Researcher: The site on this Methanobrevibacter protein adenylyltransferase mixes greasy helical side chains with charged lysines, beside a stretch of strand. How does a nanobody cover the hydrocarbon without stranding polar groups away from water?

The target sequence is: MVFNIDDIKKRVIPIVIKYGINTFSLFGSYARGDANENSDLDFVMDKCDLKGLQYVSLVQDLEKEFNCHVDVISKGSSNKKIS

The starting nanobody is: QVQLQESGGGLVQAGGSLRLTCALSERISSDSVLGWFRQPPGKEREFVASLWWSNGRTHYTDSVKGRFTISRDNAENTLYLQMNSLKTEDTAVYYCAAAIVTYSPNFYIYIYWGQGTQVTVSS

Modelled complex:
Amino acid sequence: MVFNIDDIKKRVIPIVIKYGINTFSLFGSYARGDANENSDLDFVMDKCDLKGLQYVSLVQDLEKEFNCHVDVISKGSSNKKIS
Amino acid sequence: QVQLQESGGGLVQAGGSLRLTCALSERISSDSVLGWFRQPPGKEREFVASLWWSNGRTHYTDSVKGRFTISRDNAENTLYLQMNSLKTEDTAVYYCAAAIVTYSPNFYIYIYWGQGTQVTVSS
């Protein structure tokens, strides 16, 4: 299933608020506009204070909401050299 | 950057009512979603209610349905939580939060939090 970006926004907001995340945005093929039926939903957040179990719960809630594989990247991580 | 200021907390007897107010420091986009959260003593912060700024659509956690009403006053740039039929279980610090959407074609959601206001419900 290929999601409409406005629908992704509407469905993601309650989940993001629940976890107290400071910033959250769409990334990857959906953000580029070239998503297909096999595309993952990719998100990026700036807040890195989520503990490991909270991170897993966030991803599980997102995967349950969209019934597809979801990836969440922290932009503020120590993982440099992203271009 | 928008700042959120809660007020209206206090001590109230069970069965009573209280109205929380969240003043926003500036106008926000109609795409914004605002909400109330609470943190009971010794527990994690939990969702209470949310409101879509554009059309006033609301959502409530099950435990407050029929007792709490989230609303807004667009002219006063203010969010409210009317809490009726209060129970001791409603005792918590209540937080106002705003999810602000600022970028298109892909969205960026920025979440801003207030400092909290204490609500204590005595039996």

Modeller: Every structure and outcome here is computed, and none reflects a measured affinity. The starting design has no reliable pose. Each mutant is compared with the incumbent, the best design so far. Mutations are always in the binder, and numbering runs sequentially along each chain, without an antibody scheme.

Researcher: What does Trp52Arg/Asn55Asp in CDR2 do?

Modeller: It is predicted to be beneficial and becomes the incumbent. Arg52 grazes target Lys10, while Asp55 finds no lasting partner. With no earlier pose to compare, these sparse contacts don't explain the gain.

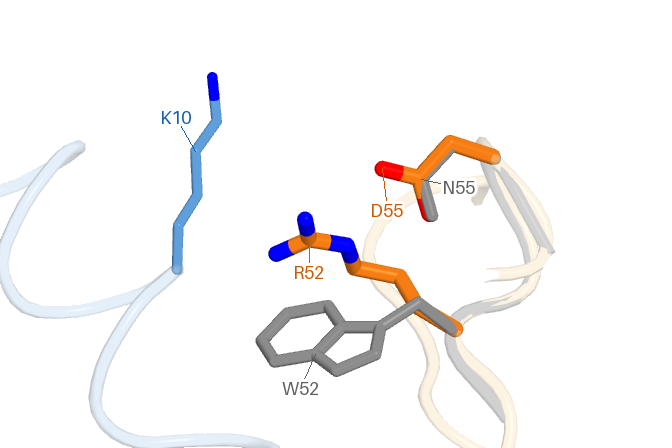
Trp52Arg/Asn55Asp near target Lys10, with the old binder laid onto the new pose, old side chains gray, new ones orange and target residues blue. Dashes in these pictures mark polar contacts in a single prediction; the text goes by what most predictions agree on, which may be fewer bonds.

Researcher: And Asp31Asn/Leu34Phe in CDR1?

Modeller: The modelled interface deteriorates sharply, leaving no dependable pose. Asp31 forms a salt bridge with target Lys9, despite lying near the target's like-charged Asp6, and Leu34 brushes target Ile17. Removing the charge or adding a bulky ring could be responsible. Neither is kept.

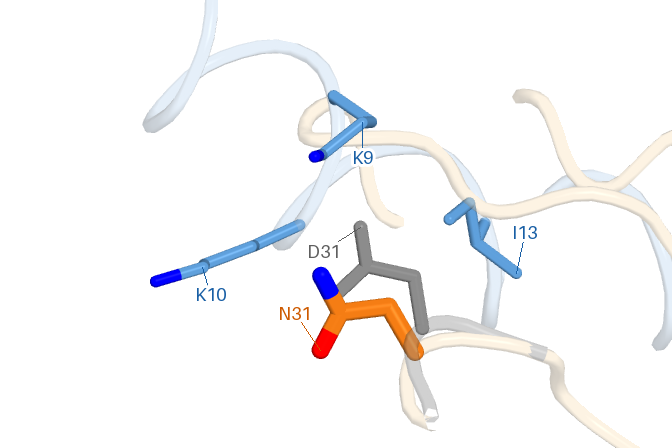
Asp31Asn, with the mutant laid onto the earlier pose, beside target Lys9, Lys10 and Ile13.

Researcher: How does Tyr110Glu in CDR3 fare?

Modeller: It is expected to enhance affinity and carries forward. Tyrosine rests against target Thr23, whereas glutamate only skims Thr23 and Asn22, and binder Ile111 stops packing against that asparagine. Less contact doesn't explain a gain, but the ring appears dispensable.

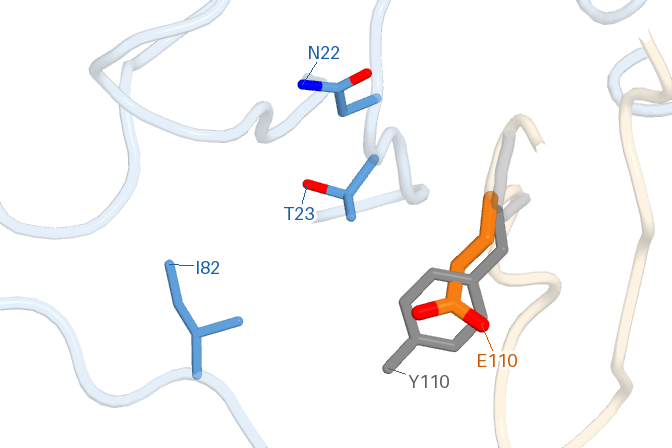
Tyr110Glu with target Asn22, Thr23 and Ile82.

Researcher: What about Asn106Ser/Tyr108Val in the same loop?

Modeller: The modelled interaction gets stronger, so both stay. Ser106 lies against target Ala31, as asparagine does. Val108 keeps tyrosine's contact with target Ser25 but gives up Thr23. Beta-branched valine may favor an extended backbone alongside the target strand, though either mutation could supply the benefit.

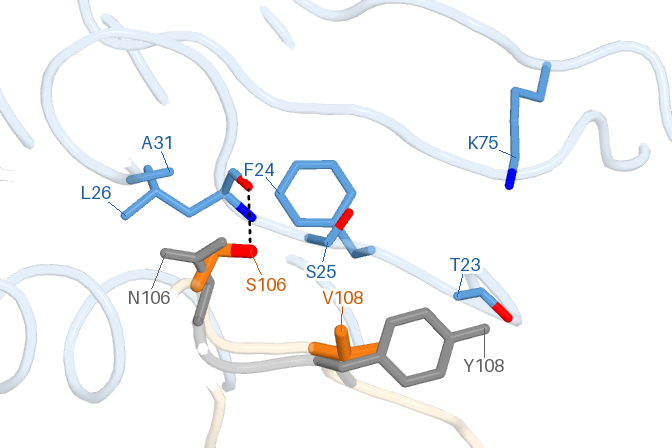
Asn106Ser/Tyr108Val with target residues including Thr23, Ser25 and Ala31.

Researcher: What happens with Val33Leu in CDR1?

Modeller: That is predicted to be strongly deleterious, and valine remains. Valine sits against Ile13 and Ile17 of the target helix. Leucine touches both and adds target Pro14, while binder Ile111 regains packing with target Asn22. More contacts need not mean a better fit: the longer side chain may crowd the helix.

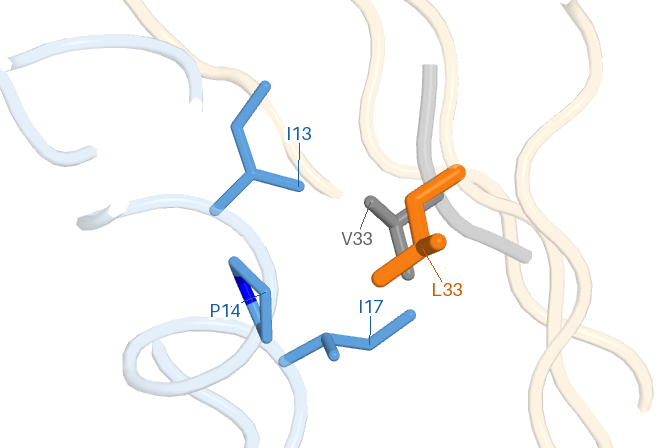
Val33Leu against target Ile13, Pro14 and Ile17.

Researcher: And Ser106Arg in CDR3?

Modeller: The modelled interaction gets weaker, so the incumbent stands. Serine's packing against target Ala31 gives way to glancing contacts with Ser25, Leu26, Phe27 and Ala31, although binder Val33 picks up target Pro14. Arginine may pay for confining a long, charged chain without gaining a salt bridge.

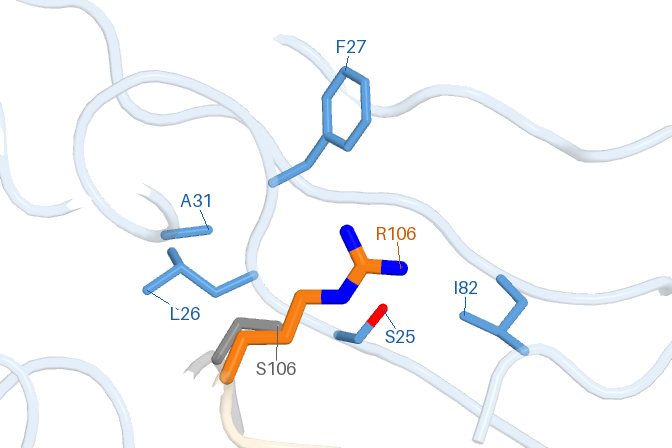
Ser106Arg among target Ser25, Leu26, Phe27, Ala31 and Ile82.

Researcher: What does Val101Ala do in that loop?

Modeller: The modelled interface improves, making this the incumbent. Valine contacts target Lys9 and Ile13; alanine keeps only Lys9, and binder Val33 now reaches target Pro14. Trimming two methyl groups plausibly lets the loops settle better against the helix.

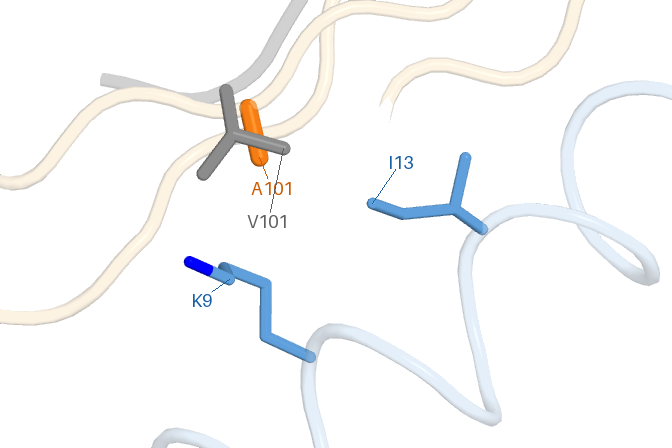
Val101Ala beside target Lys9 and Ile13.

Researcher: How about Thr58Ala in CDR2?

Modeller: It is predicted to be neutral and isn't adopted. Neither side chain consistently meets the target, which fits that indifference. In the binder's framework, Trp113 gains contact with target Gly20, while Glu44 loses its salt bridge to target Lys51.

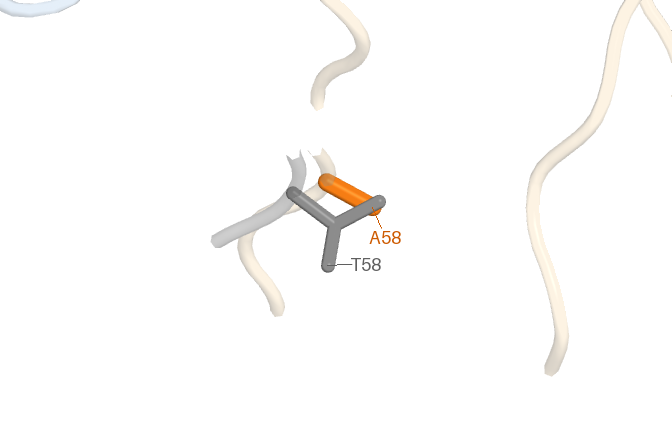
Thr58Ala, with no target residue near enough to draw.

Researcher: What comes of Ser106Phe/Phe107Tyr in CDR3?

Modeller: The pair is predicted to be severely damaging, with no convincing pose, and is dropped. In the incumbent, Ser106 meets target Ala31, and Phe107 nestles among target Ile5, Ile8, Lys9 and Leu26, sharing a backbone hydrogen bond with Leu26. Tyrosine's hydroxyl may suit that largely nonpolar pocket poorly, but the new ring at 106 could also interfere.

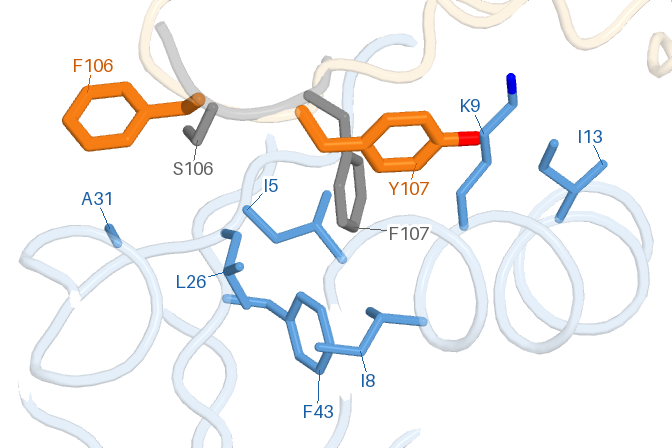
Ser106Phe/Phe107Tyr with target residues including Ile5, Ile8, Leu26 and Ala31.

Researcher: And Ala99Leu/Phe107Ser, also in CDR3?

Modeller: This mutant is expected to reduce affinity greatly, and it too lacks a settled pose. Serine cannot fill the space that the phenyl ring occupies, while leucine may be too large where Ala99 meets target Ile17. Those possible causes can't be separated, and the incumbent holds.

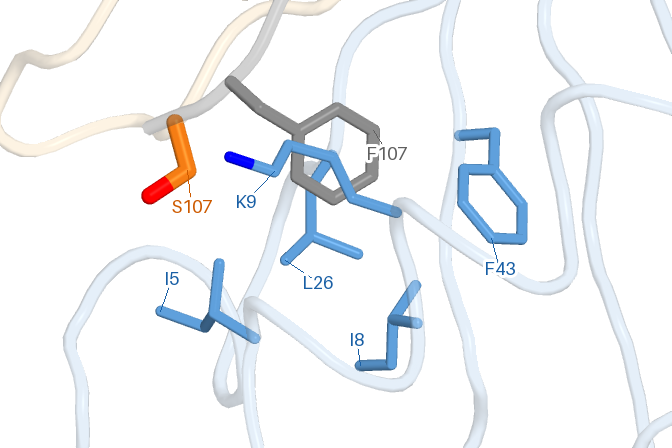
Phe107Ser with target Ile5, Ile8, Lys9, Leu26 and Phe43.

Researcher: What about Arg52Leu/Ile111Gly, spanning CDR2 and CDR3?

Modeller: The modelled interaction gets much weaker, so neither stays. Arg52 by now hydrogen-bonds to the backbone of target Lys10, whereas leucine has no stable contact. Ile111 covers target Val16, Ile17, Gly20, Ile21 and Asn22; glycine retains only the backbone hydrogen bond to Asn22. Binder Trp113 gains target Gly20, apparently too little to offset the losses.

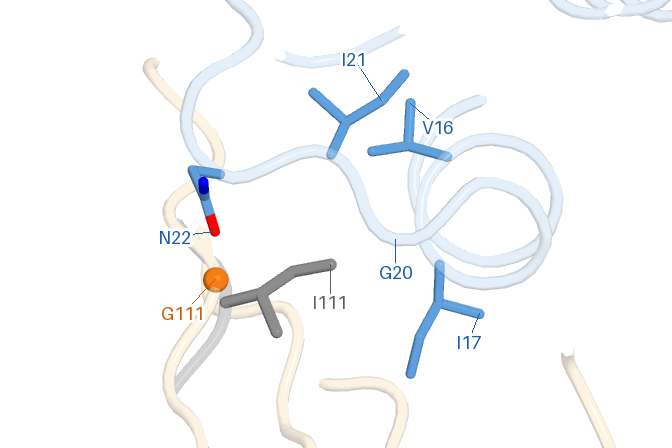
Ile111Gly with target Val16, Ile17, Gly20, Ile21 and Asn22.

Researcher: How does Leu34Val in CDR1 compare?

Modeller: It is predicted to be tolerated, with no clear gain, and leucine remains. Both residues just brush target Ile17, so a modest change between aliphatic side chains probably matters little there.

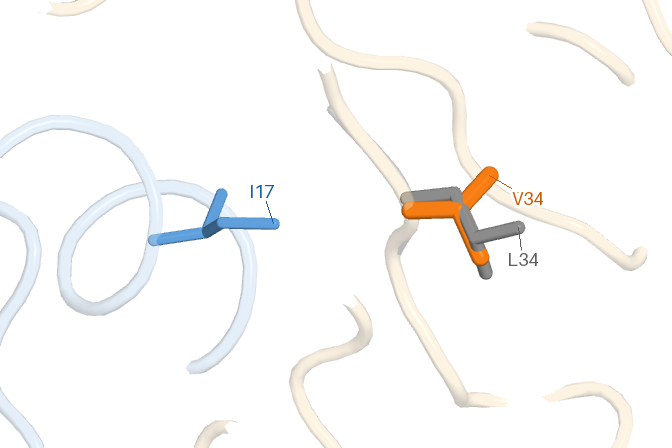
Leu34Val near target Ile17.

Researcher: What does Val33Ala/Arg52Trp/Ser54Gly/Tyr103Asp do across the three loops?

Modeller: Together they are predicted to be advantageous, and all carry forward. Ala33 keeps target Ile13 and Ile17 but releases Pro14. The restored Trp52 trades arginine's hydrogen bond for packing across target Lys10, Ile13 and Pro14. Position 54 has no persistent contact either way. Asp103 loses tyrosine's hydrogen bond to target Asp6 and loosens its contact with Lys9, while binder Asp31 gains a salt bridge to target Lys10. A small residue at 33 may make room for the broad indole, but no single mutation can take the credit.

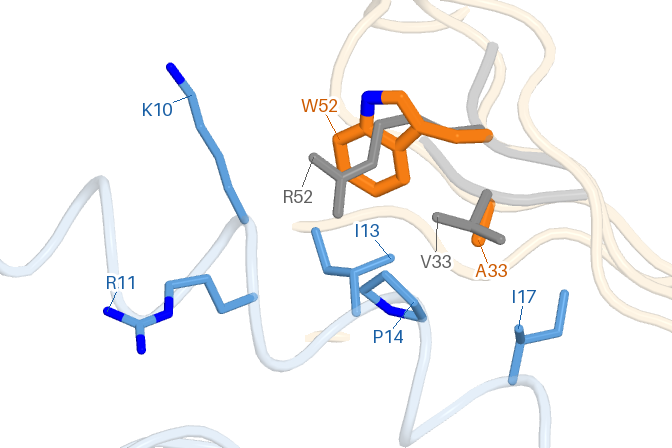
Val33Ala/Arg52Trp with target residues including Lys10, Ile13, Pro14 and Ile17.

Researcher: And Ser32Leu in CDR1?

Modeller: Reduced affinity is expected, so serine stays. Leucine, like serine, hardly reaches target Ile13, and neighboring binder Asp31 loses its salt bridge to target Lys10. The added hydrocarbon seems to disturb the loop without finding useful packing.

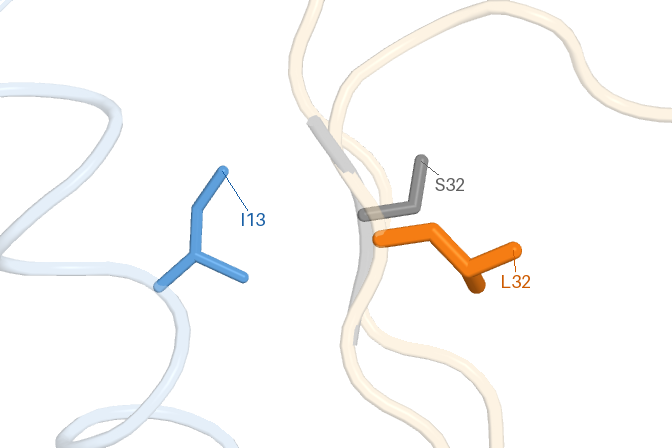
Ser32Leu beside target Ile13.

Researcher: What about Asp31Pro/Ala33Asn, on either side of it?

Modeller: The modelled interface deteriorates badly, and the pair is discarded. Pro31 still lies against target Lys10 but cannot form aspartate's salt bridge. Asn33 adds target Pro14 to alanine's Ile13 and Ile17, placing a larger, polar amide on a greasy surface. Lost charge pairing, proline's rigid backbone and stripping water from the amide could each contribute.

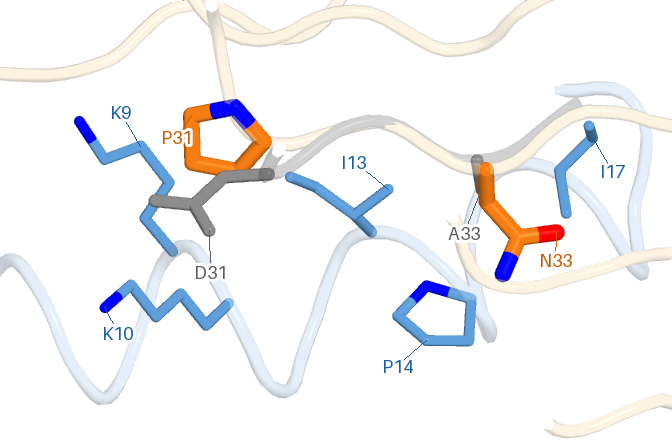
Asp31Pro/Ala33Asn with target Lys9, Lys10, Ile13, Pro14 and Ile17.

Researcher: How does Leu34Ile/Phe107Tyr, in CDR1 and CDR3, turn out?

Modeller: It is predicted to be highly deleterious and isn't kept. Position 34 still only grazes target Ile17. Tyr107 makes a backbone hydrogen bond to target Leu26 but, of phenylalanine's packing partners, retains just Ile5. Binder Ile109 loses target Val16 and binder Glu44 loses target Lys51, though binder Asp31 escapes the nearby charge of target Asp6. Since valine is tolerated at 34, the hydroxyl is the likelier cause, although it isn't isolated.

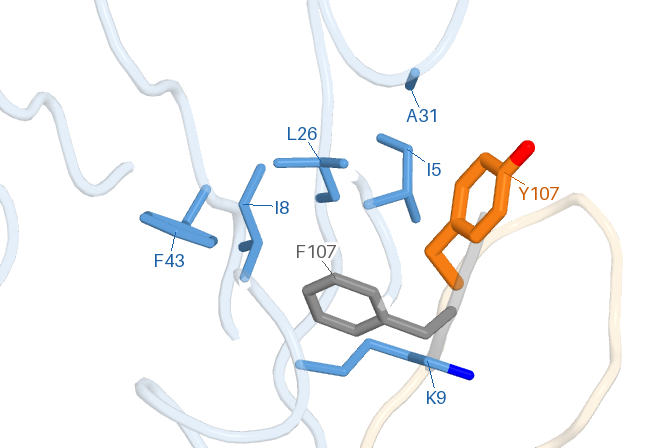
Phe107Tyr with target residues including Ile5, Ile8, Lys9 and Leu26.

Researcher: And Ala97Tyr/Ile111Ala in CDR3?

Modeller: A large reduction in affinity is expected, leaving the incumbent in place. Where Ala97 skims target Ile17, tyrosine presses against Ile17 and Gly20 and hydrogen-bonds to the Ile21 backbone. Ala111 keeps the backbone bond to target Asn22 and packs there, but abandons Val16, Gly20 and Ile21. Binder Asp103 gains a salt bridge to target Lys9, while binder Ala33 loses target Ile13. The ring may displace the binder, or fail to replace isoleucine's packing.

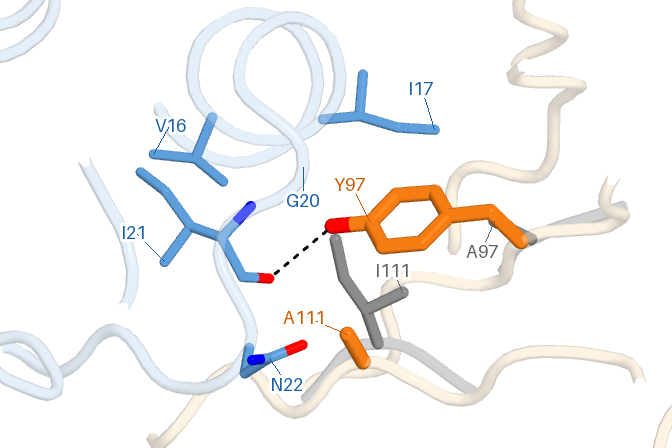
Ala97Tyr/Ile111Ala with target Val16, Ile17, Gly20, Ile21 and Asn22.

Researcher: What does Val108Thr/Ile111Gln do in that loop?

Modeller: The prediction is neutral, so the incumbent is retained. Thr108 preserves valine's packing against target Ser25 and adds a hydrogen bond to it. Gln111 keeps target Gly20 and the Asn22 backbone bond, exchanging packing on Val16 and Ile21 for Ile17 and Asn22. Binder Asp103 gains a salt bridge to target Lys9, and binder Phe107 a backbone bond to target Leu26. Glutamine may be long enough to stand in for isoleucine, unless those gains mask a cost.

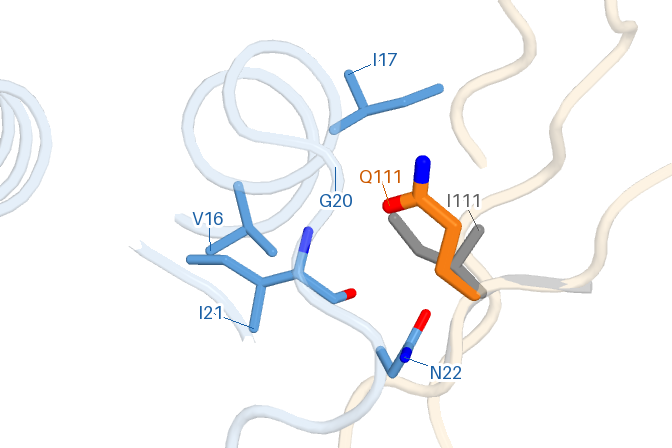
Ile111Gln with target Val16, Ile17, Gly20, Ile21 and Asn22.

Researcher: Which design comes out best overall?

Modeller: The one carrying Val33Ala/Ser54Gly/Asn55Asp/Val101Ala/Tyr103Asp/Asn106Ser/Tyr108Val/Tyr110Glu. Its modelled interface is confident and greatly improved over the start.

Its sequence is: QVQLQESGGGLVQAGGSLRLTCALSERISSDSALGWFRQPPGKEREFVASLWWGDGRTHYTDSVKGRFTISRDNAENTLYLQMNSLKTEDTAVYYCAAAIATDSPSFVIEIYWGQGTQVTVSS

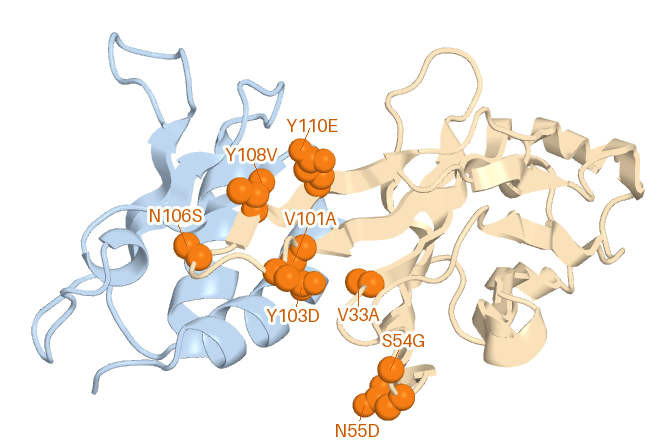
The whole final complex, with the target pale blue, the binder pale orange and side chains that differ from the start as orange spheres.

Researcher: So what does this target want from a binder?

Modeller: The predictions favor a CDR3 that pairs with the target's backbone while covering nonpolar surface. Binder Phe107 fits among target Ile5, Ile8, Lys9 and Leu26. Binder Ile109 and Ile111 make backbone hydrogen bonds to target Phe24 and Asn22, respectively, and both pack against target Val16. Position 111 seems to need a substantial side chain, though not necessarily a wholly nonpolar one.

Against the helix, they favor small alanines at binder positions 33, 99 and 101, with the broad Trp52 alongside. Framework Phe37 covers target Ile17 and Gly20, and framework Phe47 meets target Lys18. The binder's acidic Asp31 and Glu44 pair with target Lys10 and Lys51.

They disfavor leucine at 32 or 33 and arginine at 106. On evidence from paired mutations only, they also argue against replacing Phe107 with tyrosine or serine, removing the charge at 31, or shrinking 111 to alanine or glycine.